# A nanobody against an RWP-RK domain-containing protein from Artemisia annua

Target sequence: MEYSKRTIKQYFHMPIKQAAKELNVGIATLTCNCRNVGIHRWPYRKLKSIQTLIDYLQVENGGAQPEKNKREILKELKEEKRQMEENPNIQLAITTRQFSQCHFKAMYEK

Starting nanobody, numbered sequentially like the target: QVQLQESGGGLVQAGGSLRLSCAASGSIGDSDIVGWYRQAPGKQREFVAISADDVTAYAGSVKGRFTISRDNAKNTVYLQMNSLEPEDTAVYYCNVYKNGRNYWGQGTQVTVSA

This is the structural model for those sequences.
């Protein structure tokens, strides 16, 4: 069964291997499904890295008002998170990996 | 314990470039958070750039002009500063957040003349 883009997006917060398991499909099948609906990158690692920076900057404040540059950096990171959640094909400053083929090539990560 | 030492600061005319380096005495992993901050006289220390893994973010006033990078094999963090303006004049500090602890360098002076 092929899942819609809207359905697949709900699993972006977890690794693709776990998403495949929860969707009851093989990783290669999910990868091909993603490419067919216009998803060329699985964004979990990038979303996690963005969130790590957001959490770090927010905790460092201890509840105090952040200074101007910190507010700008937080705003940028939150916007990048939203953009990545909506369109995982967006190229962040340093990212090179995409699904290479629809013909059941598995991703390397576990 | 990680000790950080910045270098590469100096006097430069507006429109010029500088590359700051930050040598770490210990290893810097890909997921460790690295950053550059600056403090002008009489002002609070402010964020300039921050990075973890392949994600970077910049203060609006330096975006497009400054680039943070790192070479983990050399345990070094860099800040490439292009199109420098007098308003960039400050002491620049390297920062690493590793294993729940922040480490800071002693700073390097950057002075941009009109």
């Amino acid at each position: 069964m092929e899942y819609s883009k809207r359905t697949i997006k709900q699993y972006f917060h977890m690794p693709i291997k776990q998403a495949a398991k929860e969707l009851n499909v093989g990783i290669a099948t999910l990868t091909c499904n993603c490419r067919n609906v216009g998803i060329h990158r699985w964004p979990y690692r990038k979303l996690k890295s963005i969130q790590t920076l957001i959490d770090y900057l927010q905790v460092e404040n201890g509840g105090a008002q952040p200074e101007k540059n910190k507010r700008e950096i937080l705003k940028e990171l939150k916007e990048e998170k939203r953009q990545m959640e909506e369109n995982p094909n967006i190229q962040l400053a340093i990212t090179t990996r995409q699904f290479s083929q629809c013909h059941f090539k598995a991703m390397y990560e576990k | 314990q990680v000790q950080l030492q910045e270098s590469g600061g100096g006097l430069v005319q507006a429109g010029g470039s500088l590359r700051l380096s930050c040598a770490a005495s210990g290893s810097i992993g890909d997921s460790d958070i690295v950053g550059w901050y600056r403090q002008a006289p009489g002002k609070q220390r402010e964020f300039v750039a921050i990075s973890a893994d392949d994600v970077t973010a910049y203060a609006g006033s330096v975006k497009g002009r400054f680039t943070i990078s790192r070479d983990n094999a050399k345990n070094t963090v860099y800040l490439q500063m292009n199109s420098l303006e007098p308003e960039d004049t400050a002491v620049y500090y390297c920062n690493v957040y590793k294993n729940g602890r922040n480490y800071w360098g002693q700073g390097t002076q950057v002075t941009v003349s009109a």

All structures and effects described here come from computation, not from experiment.

## CDR2 and the surface around target L53

The first mutant is S51H, at a CDR2 serine that only grazes target L53. It seems from the prediction that this mutation is unfavorable to binding. The histidine finds no lasting contact, the pose shifts, and the hydrogen bond to target Y56 passes from binder N102 to Y37. The ring may be too bulky here.

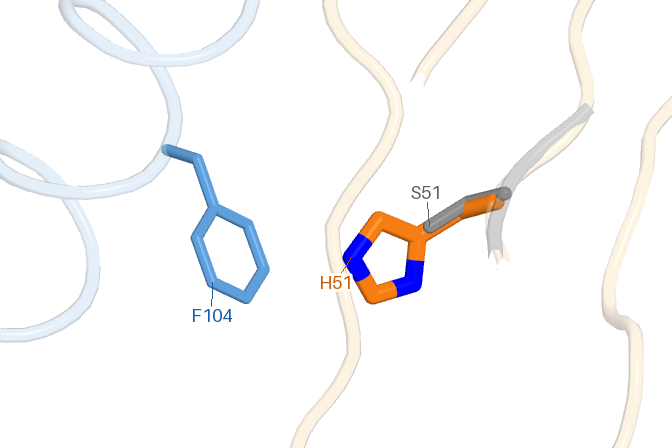
S51H near target F104, with the old side chain gray, the new one orange and target residues blue. Dashes in these pictures mark polar contacts in a single prediction; the text goes by what most predictions agree on, which may be fewer bonds.

S51D puts a charge on the same position beside target L53. Swapping it in is expected to leave a much weaker binder. No reliable pose emerges, perhaps because a carboxylate is costly to bury near a leucine.

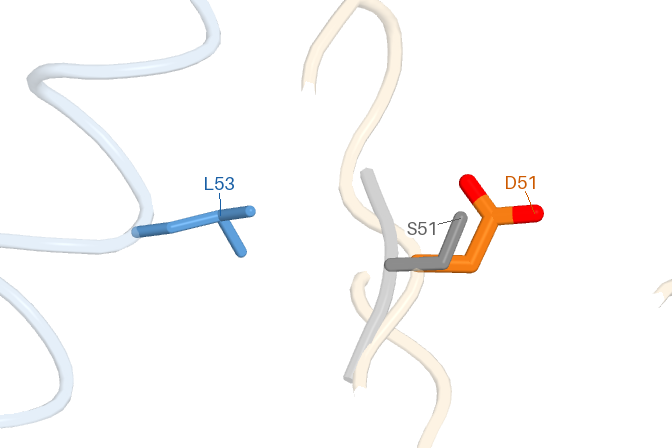
S51D with target L53.

S51T/D54Y/Y97W also replaces D54, which pairs with target K46 and touches I94, and CDR3's Y97, which rests against target Y56. Applied to the parent sequence, the set is predicted to disfavor binding. T51 has no steady partner, Y54 hydrogen-bonds to target R45, and W97 reaches target Y56 and V59. However, the pose shifts and polar links to target K46, S49 and E76 disappear, which may outweigh those gains.

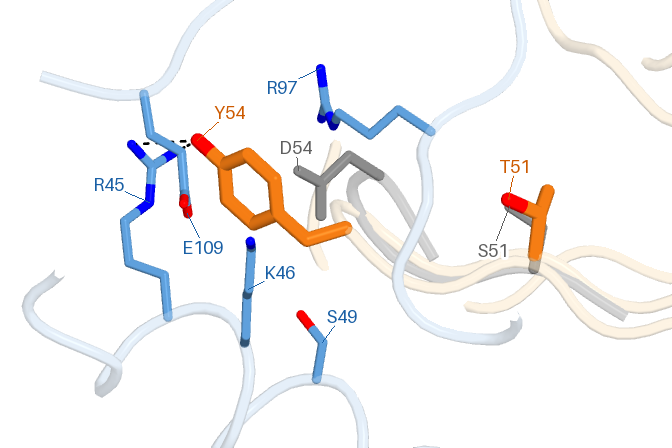
D54Y and S51T with target R45, K46, S49, R97 and E109.

V55N/Y97L changes the valine nestled among target S49, I50 and L53, along with the tyrosine against target Y56. In the model, the pair strongly disfavors complex formation, and no convincing pose remains. An amide in a largely hydrophobic niche is a plausible cause, though neither mutation is tested alone.

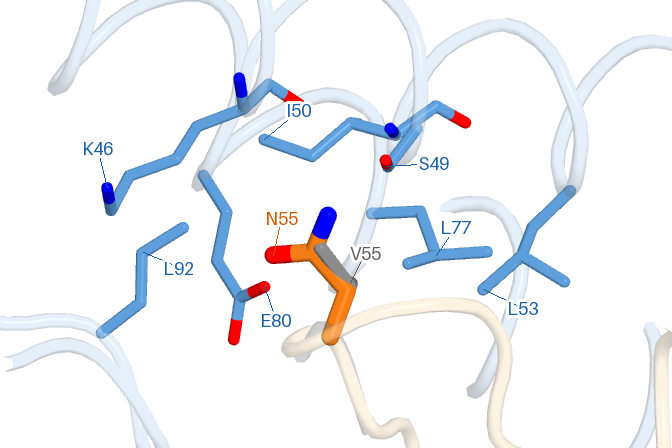
V55N with target K46, S49, I50, L53, L77, E80 and L92.

I50W/A57N/Y58H alters three CDR2 residues: I50 lies against target L53, Y56 and L57, A57 touches target I73, and Y58 brushes target I73 and E76. Together they render the binder far less sticky in the prediction. Without a trustworthy pose I can only guess that tryptophan overfills the space isoleucine occupied.

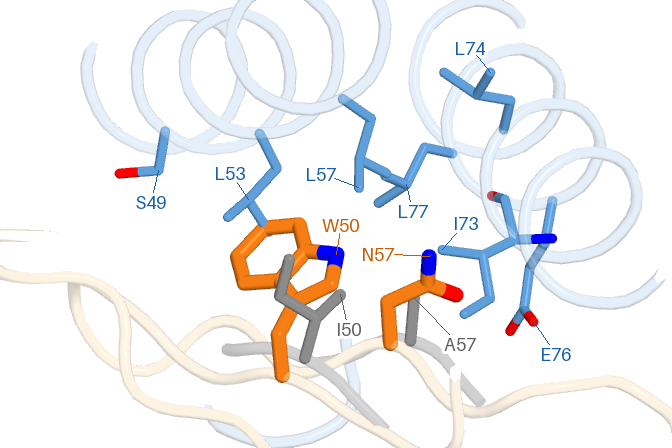
I50W and A57N with target S49, L53, L57, I73, L74, E76 and L77.

## CDR1, CDR3 and the flanks of CDR2

I33L exchanges a CDR1 isoleucine, in contact with target T52, L53 and Y56, for its isomer. This seems highly unfavorable to predicted binding, and the complex has no dependable pose. Since size and hydrophobicity hardly change, the site probably depends on isoleucine's β-branched shape.

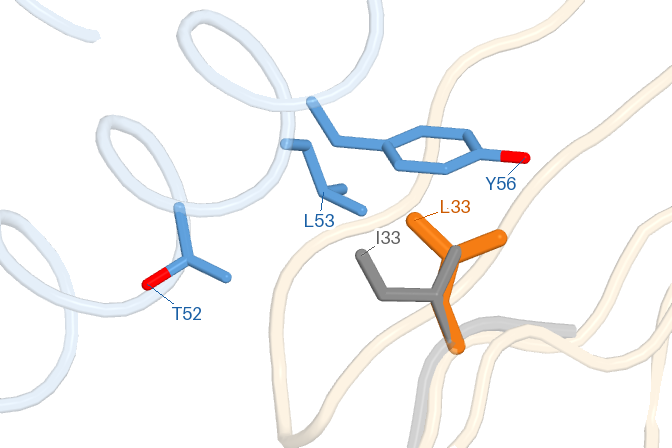
I33L with target T52, L53 and Y56.

D54N/N102I removes the charge that pairs with target K46 and the CDR3 amide that hydrogen-bonds to target Y56. Swapping in both should, by calculation, leave a much weaker binder. The model cannot settle on a pose, and losing either polar interaction could be responsible.

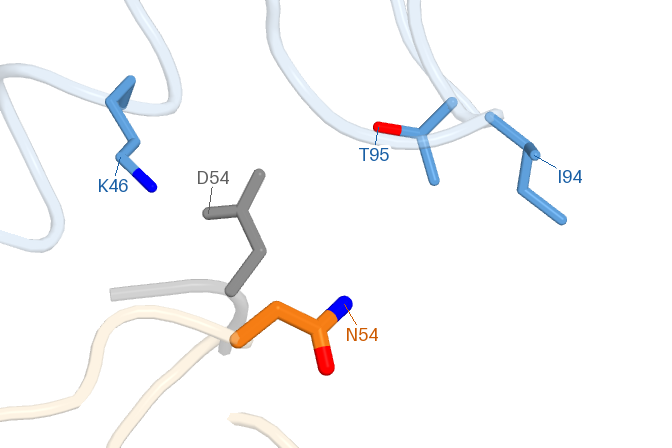
D54N with target K46, I94 and T95.

T56L/Y58H/A59T involves T56, which has no steady partner, Y58, which skims target I73 and E76, and A59, which touches target N69. Applied to the parent sequence, the combination is computed to be about neutral, and it is not kept. L56 remains unengaged, H58 grazes target E76, and T59 still meets target N69. These positions appear peripheral, which suggests that Y58H was not the main problem in the earlier triple mutant.

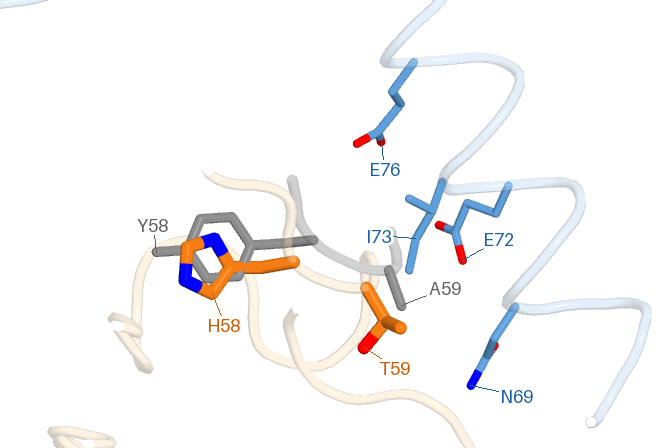
A59T and Y58H with target N69, E72, I73 and E76.

I33R/Y58R puts arginines at the isoleucine facing target T52, L53 and Y56 and at the lightly engaged tyrosine. The prediction is that this disfavors complex formation. The nanobody docks differently, with R33 bonding to target T52 and D55, and R58 to target E109 and the M107 backbone. These polar contacts apparently fail to make up for the original hydrophobic fit.

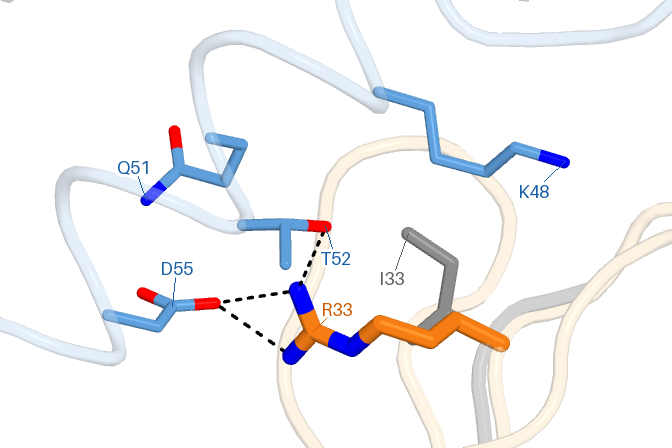
I33R with target K48, Q51, T52 and D55.

I33F/A57L/Y97R changes that isoleucine again, plus the alanine on target I73 and the tyrosine on target Y56. The modelled binder is rendered far less sticky and has no credible pose. Given the I33L result, phenylalanine at 33 is a suspect, but the other mutations may contribute.

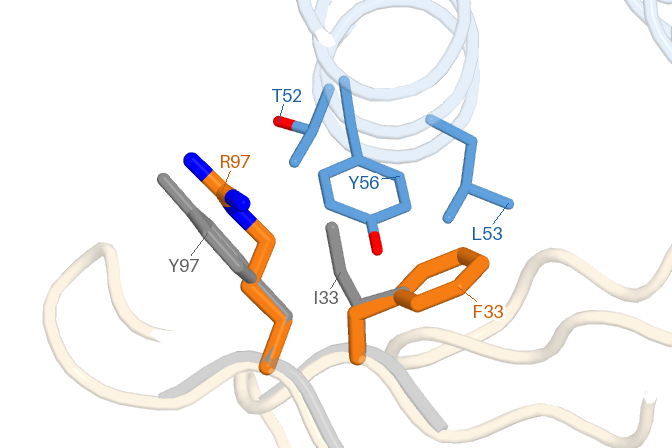
I33F and Y97R with target T52, L53 and Y56.

S31D/N102D introduces acids at a CDR1 serine with no regular contact and at the asparagine bonded to target Y56. The pair seems favorable to predicted binding, and this mutant becomes the parent sequence. D31 remains free, D102 keeps the contact and hydrogen bond with target Y56, and binder D53 loses its bond to target S49. A carboxylate may accept the tyrosine's hydrogen bond better, or extra negative charge may suit the basic surface nearby; the contacts do not settle it.

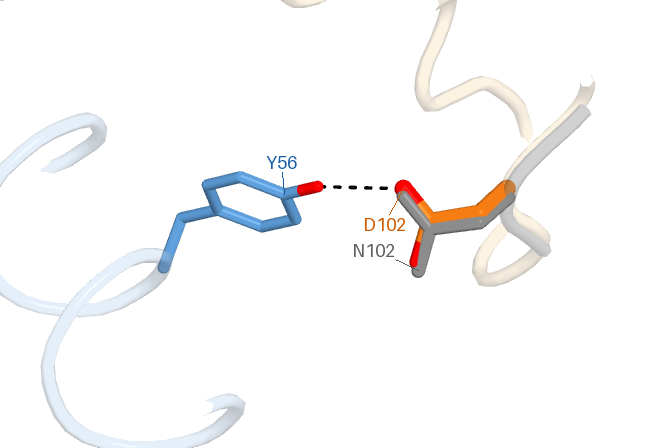
N102D with target Y56.

S51Y/A59H/D102Y places rings at the serine near target L53, the alanine on target N69 and the newly installed aspartate at target Y56. Swapping them in is predicted to leave a much weaker binder, with no well-defined pose. Crowding at 51 would fit the earlier mutants, although losing the aspartate could matter as much.

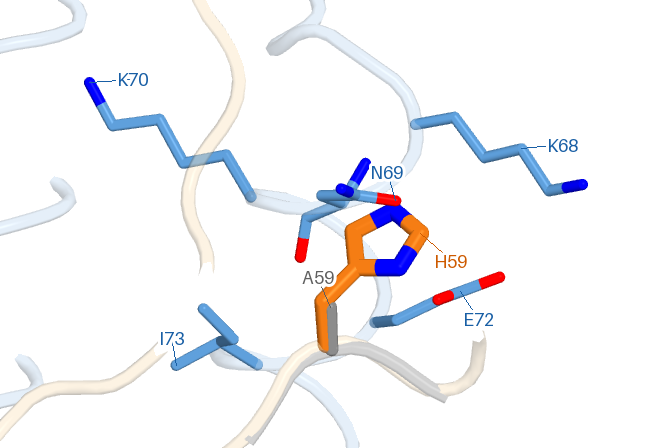
A59H with target K68, N69, K70, E72 and I73.

S51A simply removes the hydroxyl from the serine beside target L53. Applied to the parent sequence, it is essentially binding-neutral in the model and is not carried forward. Alanine makes the same glancing contact, so small size seems to matter more here than hydrogen bonding.

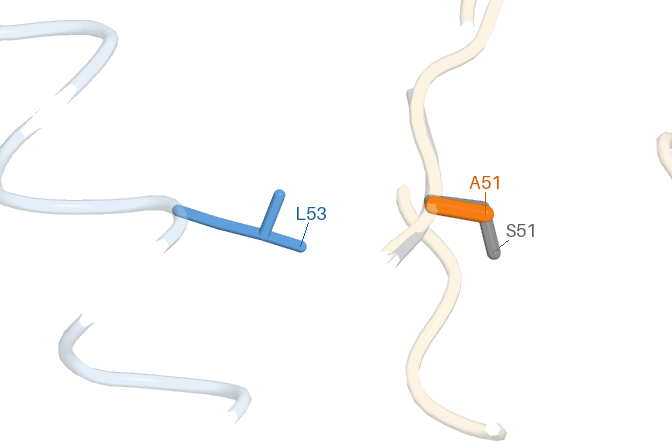
S51A with target L53.

## The CDR2 turn and its neighbors

D53H replaces an aspartate that, in the current parent sequence, forms a salt bridge with target R45. The calculation has it strongly disfavoring complex formation. Histidine leans on target S49 instead, and both the bridge from binder D54 to target K46 and a backbone bond from binder F47 to target E67 are lost. The acid probably helps hold the whole turn against this basic patch.

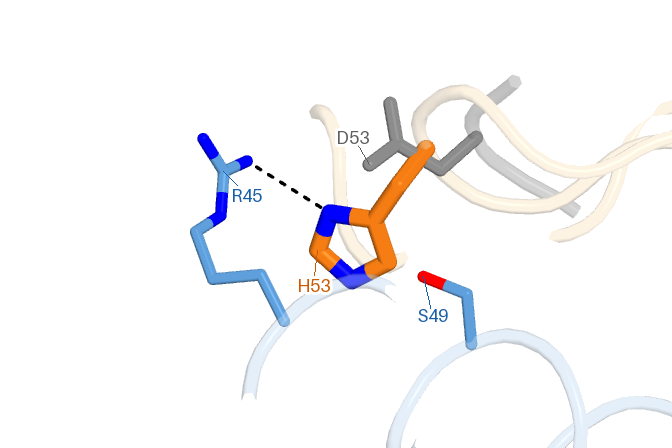
D53H with target R45 and S49.

A52L enlarges an alanine that touches only target L53. It renders the binder stickier in the prediction and joins the parent sequence. Leucine spans target S49, T52 and L53, while binder I33 gives up T52 and the backbone bond from binder F47 to target E67 is lost. The larger side chain likely fills spare room along the helix.

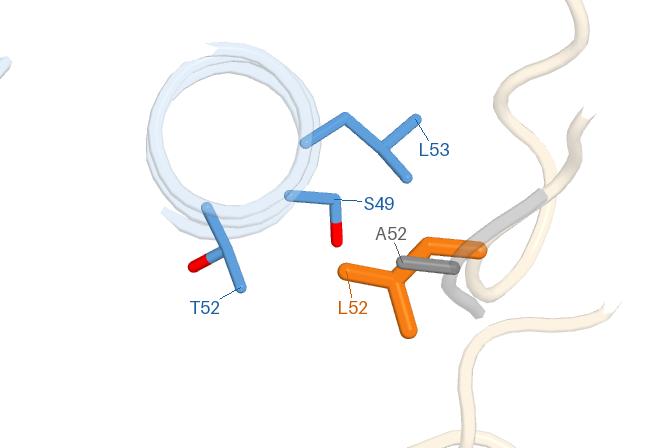
A52L with target S49, T52 and L53.

D53E/Y97L lengthens the acid paired with target R45 and replaces the ring against target Y56. The combination seems unfavorable to modelled binding. L97 still contacts target Y56, but E53 merely brushes target S49, and target R45 loses its salt bridges to both position 53 and binder D30. I suspect that aspartate's shorter reach matters, though the leucine may share the blame.

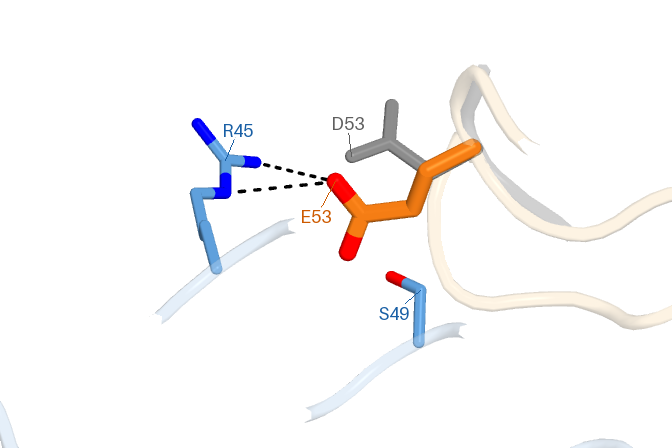
D53E with target R45 and S49.

D54E/A57K/R101K changes the aspartate paired with target K46, the alanine now touching target L77, and a CDR3 arginine without a steady partner. Swapping in all three is expected to leave a stronger binder, and they enter the parent sequence. E54 bridges to target R41 while lying against K46. K57 runs along target I73 and L77 to pair with E80, and K101 stays free. The new salt bridges plausibly outweigh lost contacts with target L57, E72 and E76, but no single mutation can be credited.

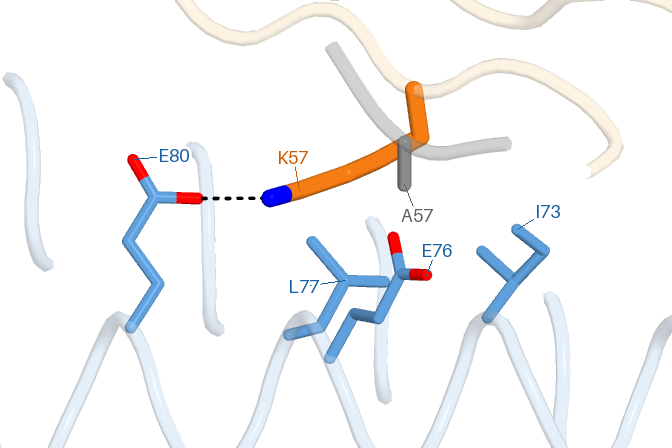
A57K with target I73, E76, L77 and E80.

Y97V trims the tyrosine that rests on target Y56. Applied to the parent sequence, it is predicted to be roughly neutral and is not adopted. Valine maintains the contact, so an aromatic ring appears dispensable.

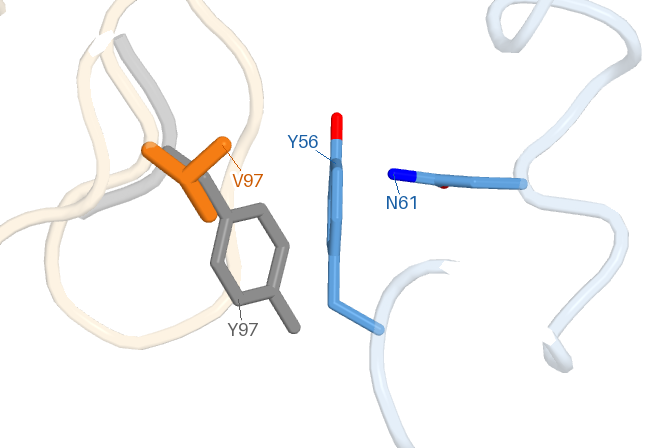
Y97V with target Y56 and N61.

## The interface as a whole

The best design carries S31D/A52L/D54E/A57K/R101K/N102D. Its predicted binding is far better than that of the starting nanobody, although the modelled interface is only moderately confident.

Final sequence: QVQLQESGGGLVQAGGSLRLSCAASGSIGDDDIVGWYRQAPGKQREFVAISLDEVTKYAGSVKGRFTISRDNAKNTVYLQMNSLEPEDTAVYYCNVYKNGKDYWGQGTQVTVSA

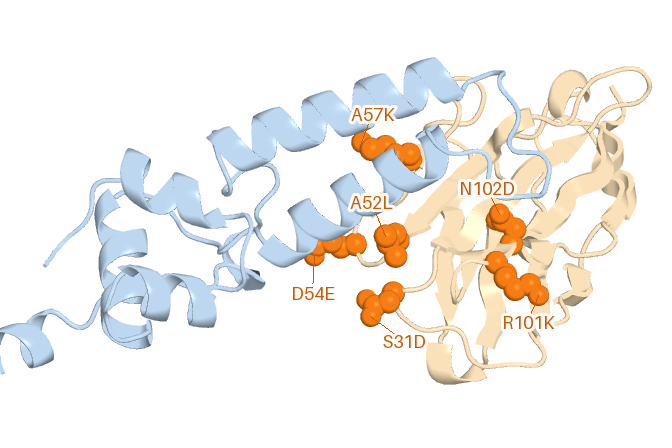
The final complex, with the target pale blue, the binder pale orange and side chains that differ from the start as orange spheres.

The predictions favor an aliphatic core against the target helix bearing S49, L53 and Y56, made of binder I33, I50, L52 and V55, with framework F47 alongside on target N69 and I73. Position 33 appears to need isoleucine's shape, while 52 does better with leucine than alanine. Target Y56 is well served by a hydrogen-bond acceptor such as aspartate at binder 102 and by tyrosine or valine at 97.

Around that core, the models prefer complementary charges: binder D30 and D53 facing target R45, an acid at 54 for target R41 and K46, and a lysine at 57 that crosses target I73 and L77 to reach E80. Binder positions 56, 58 and 59 tolerate some change. The predictions argue against bulk or charge at 51 and against replacing D53, and, on the weaker evidence of combined mutants, against polar or large aromatic side chains in the aliphatic core.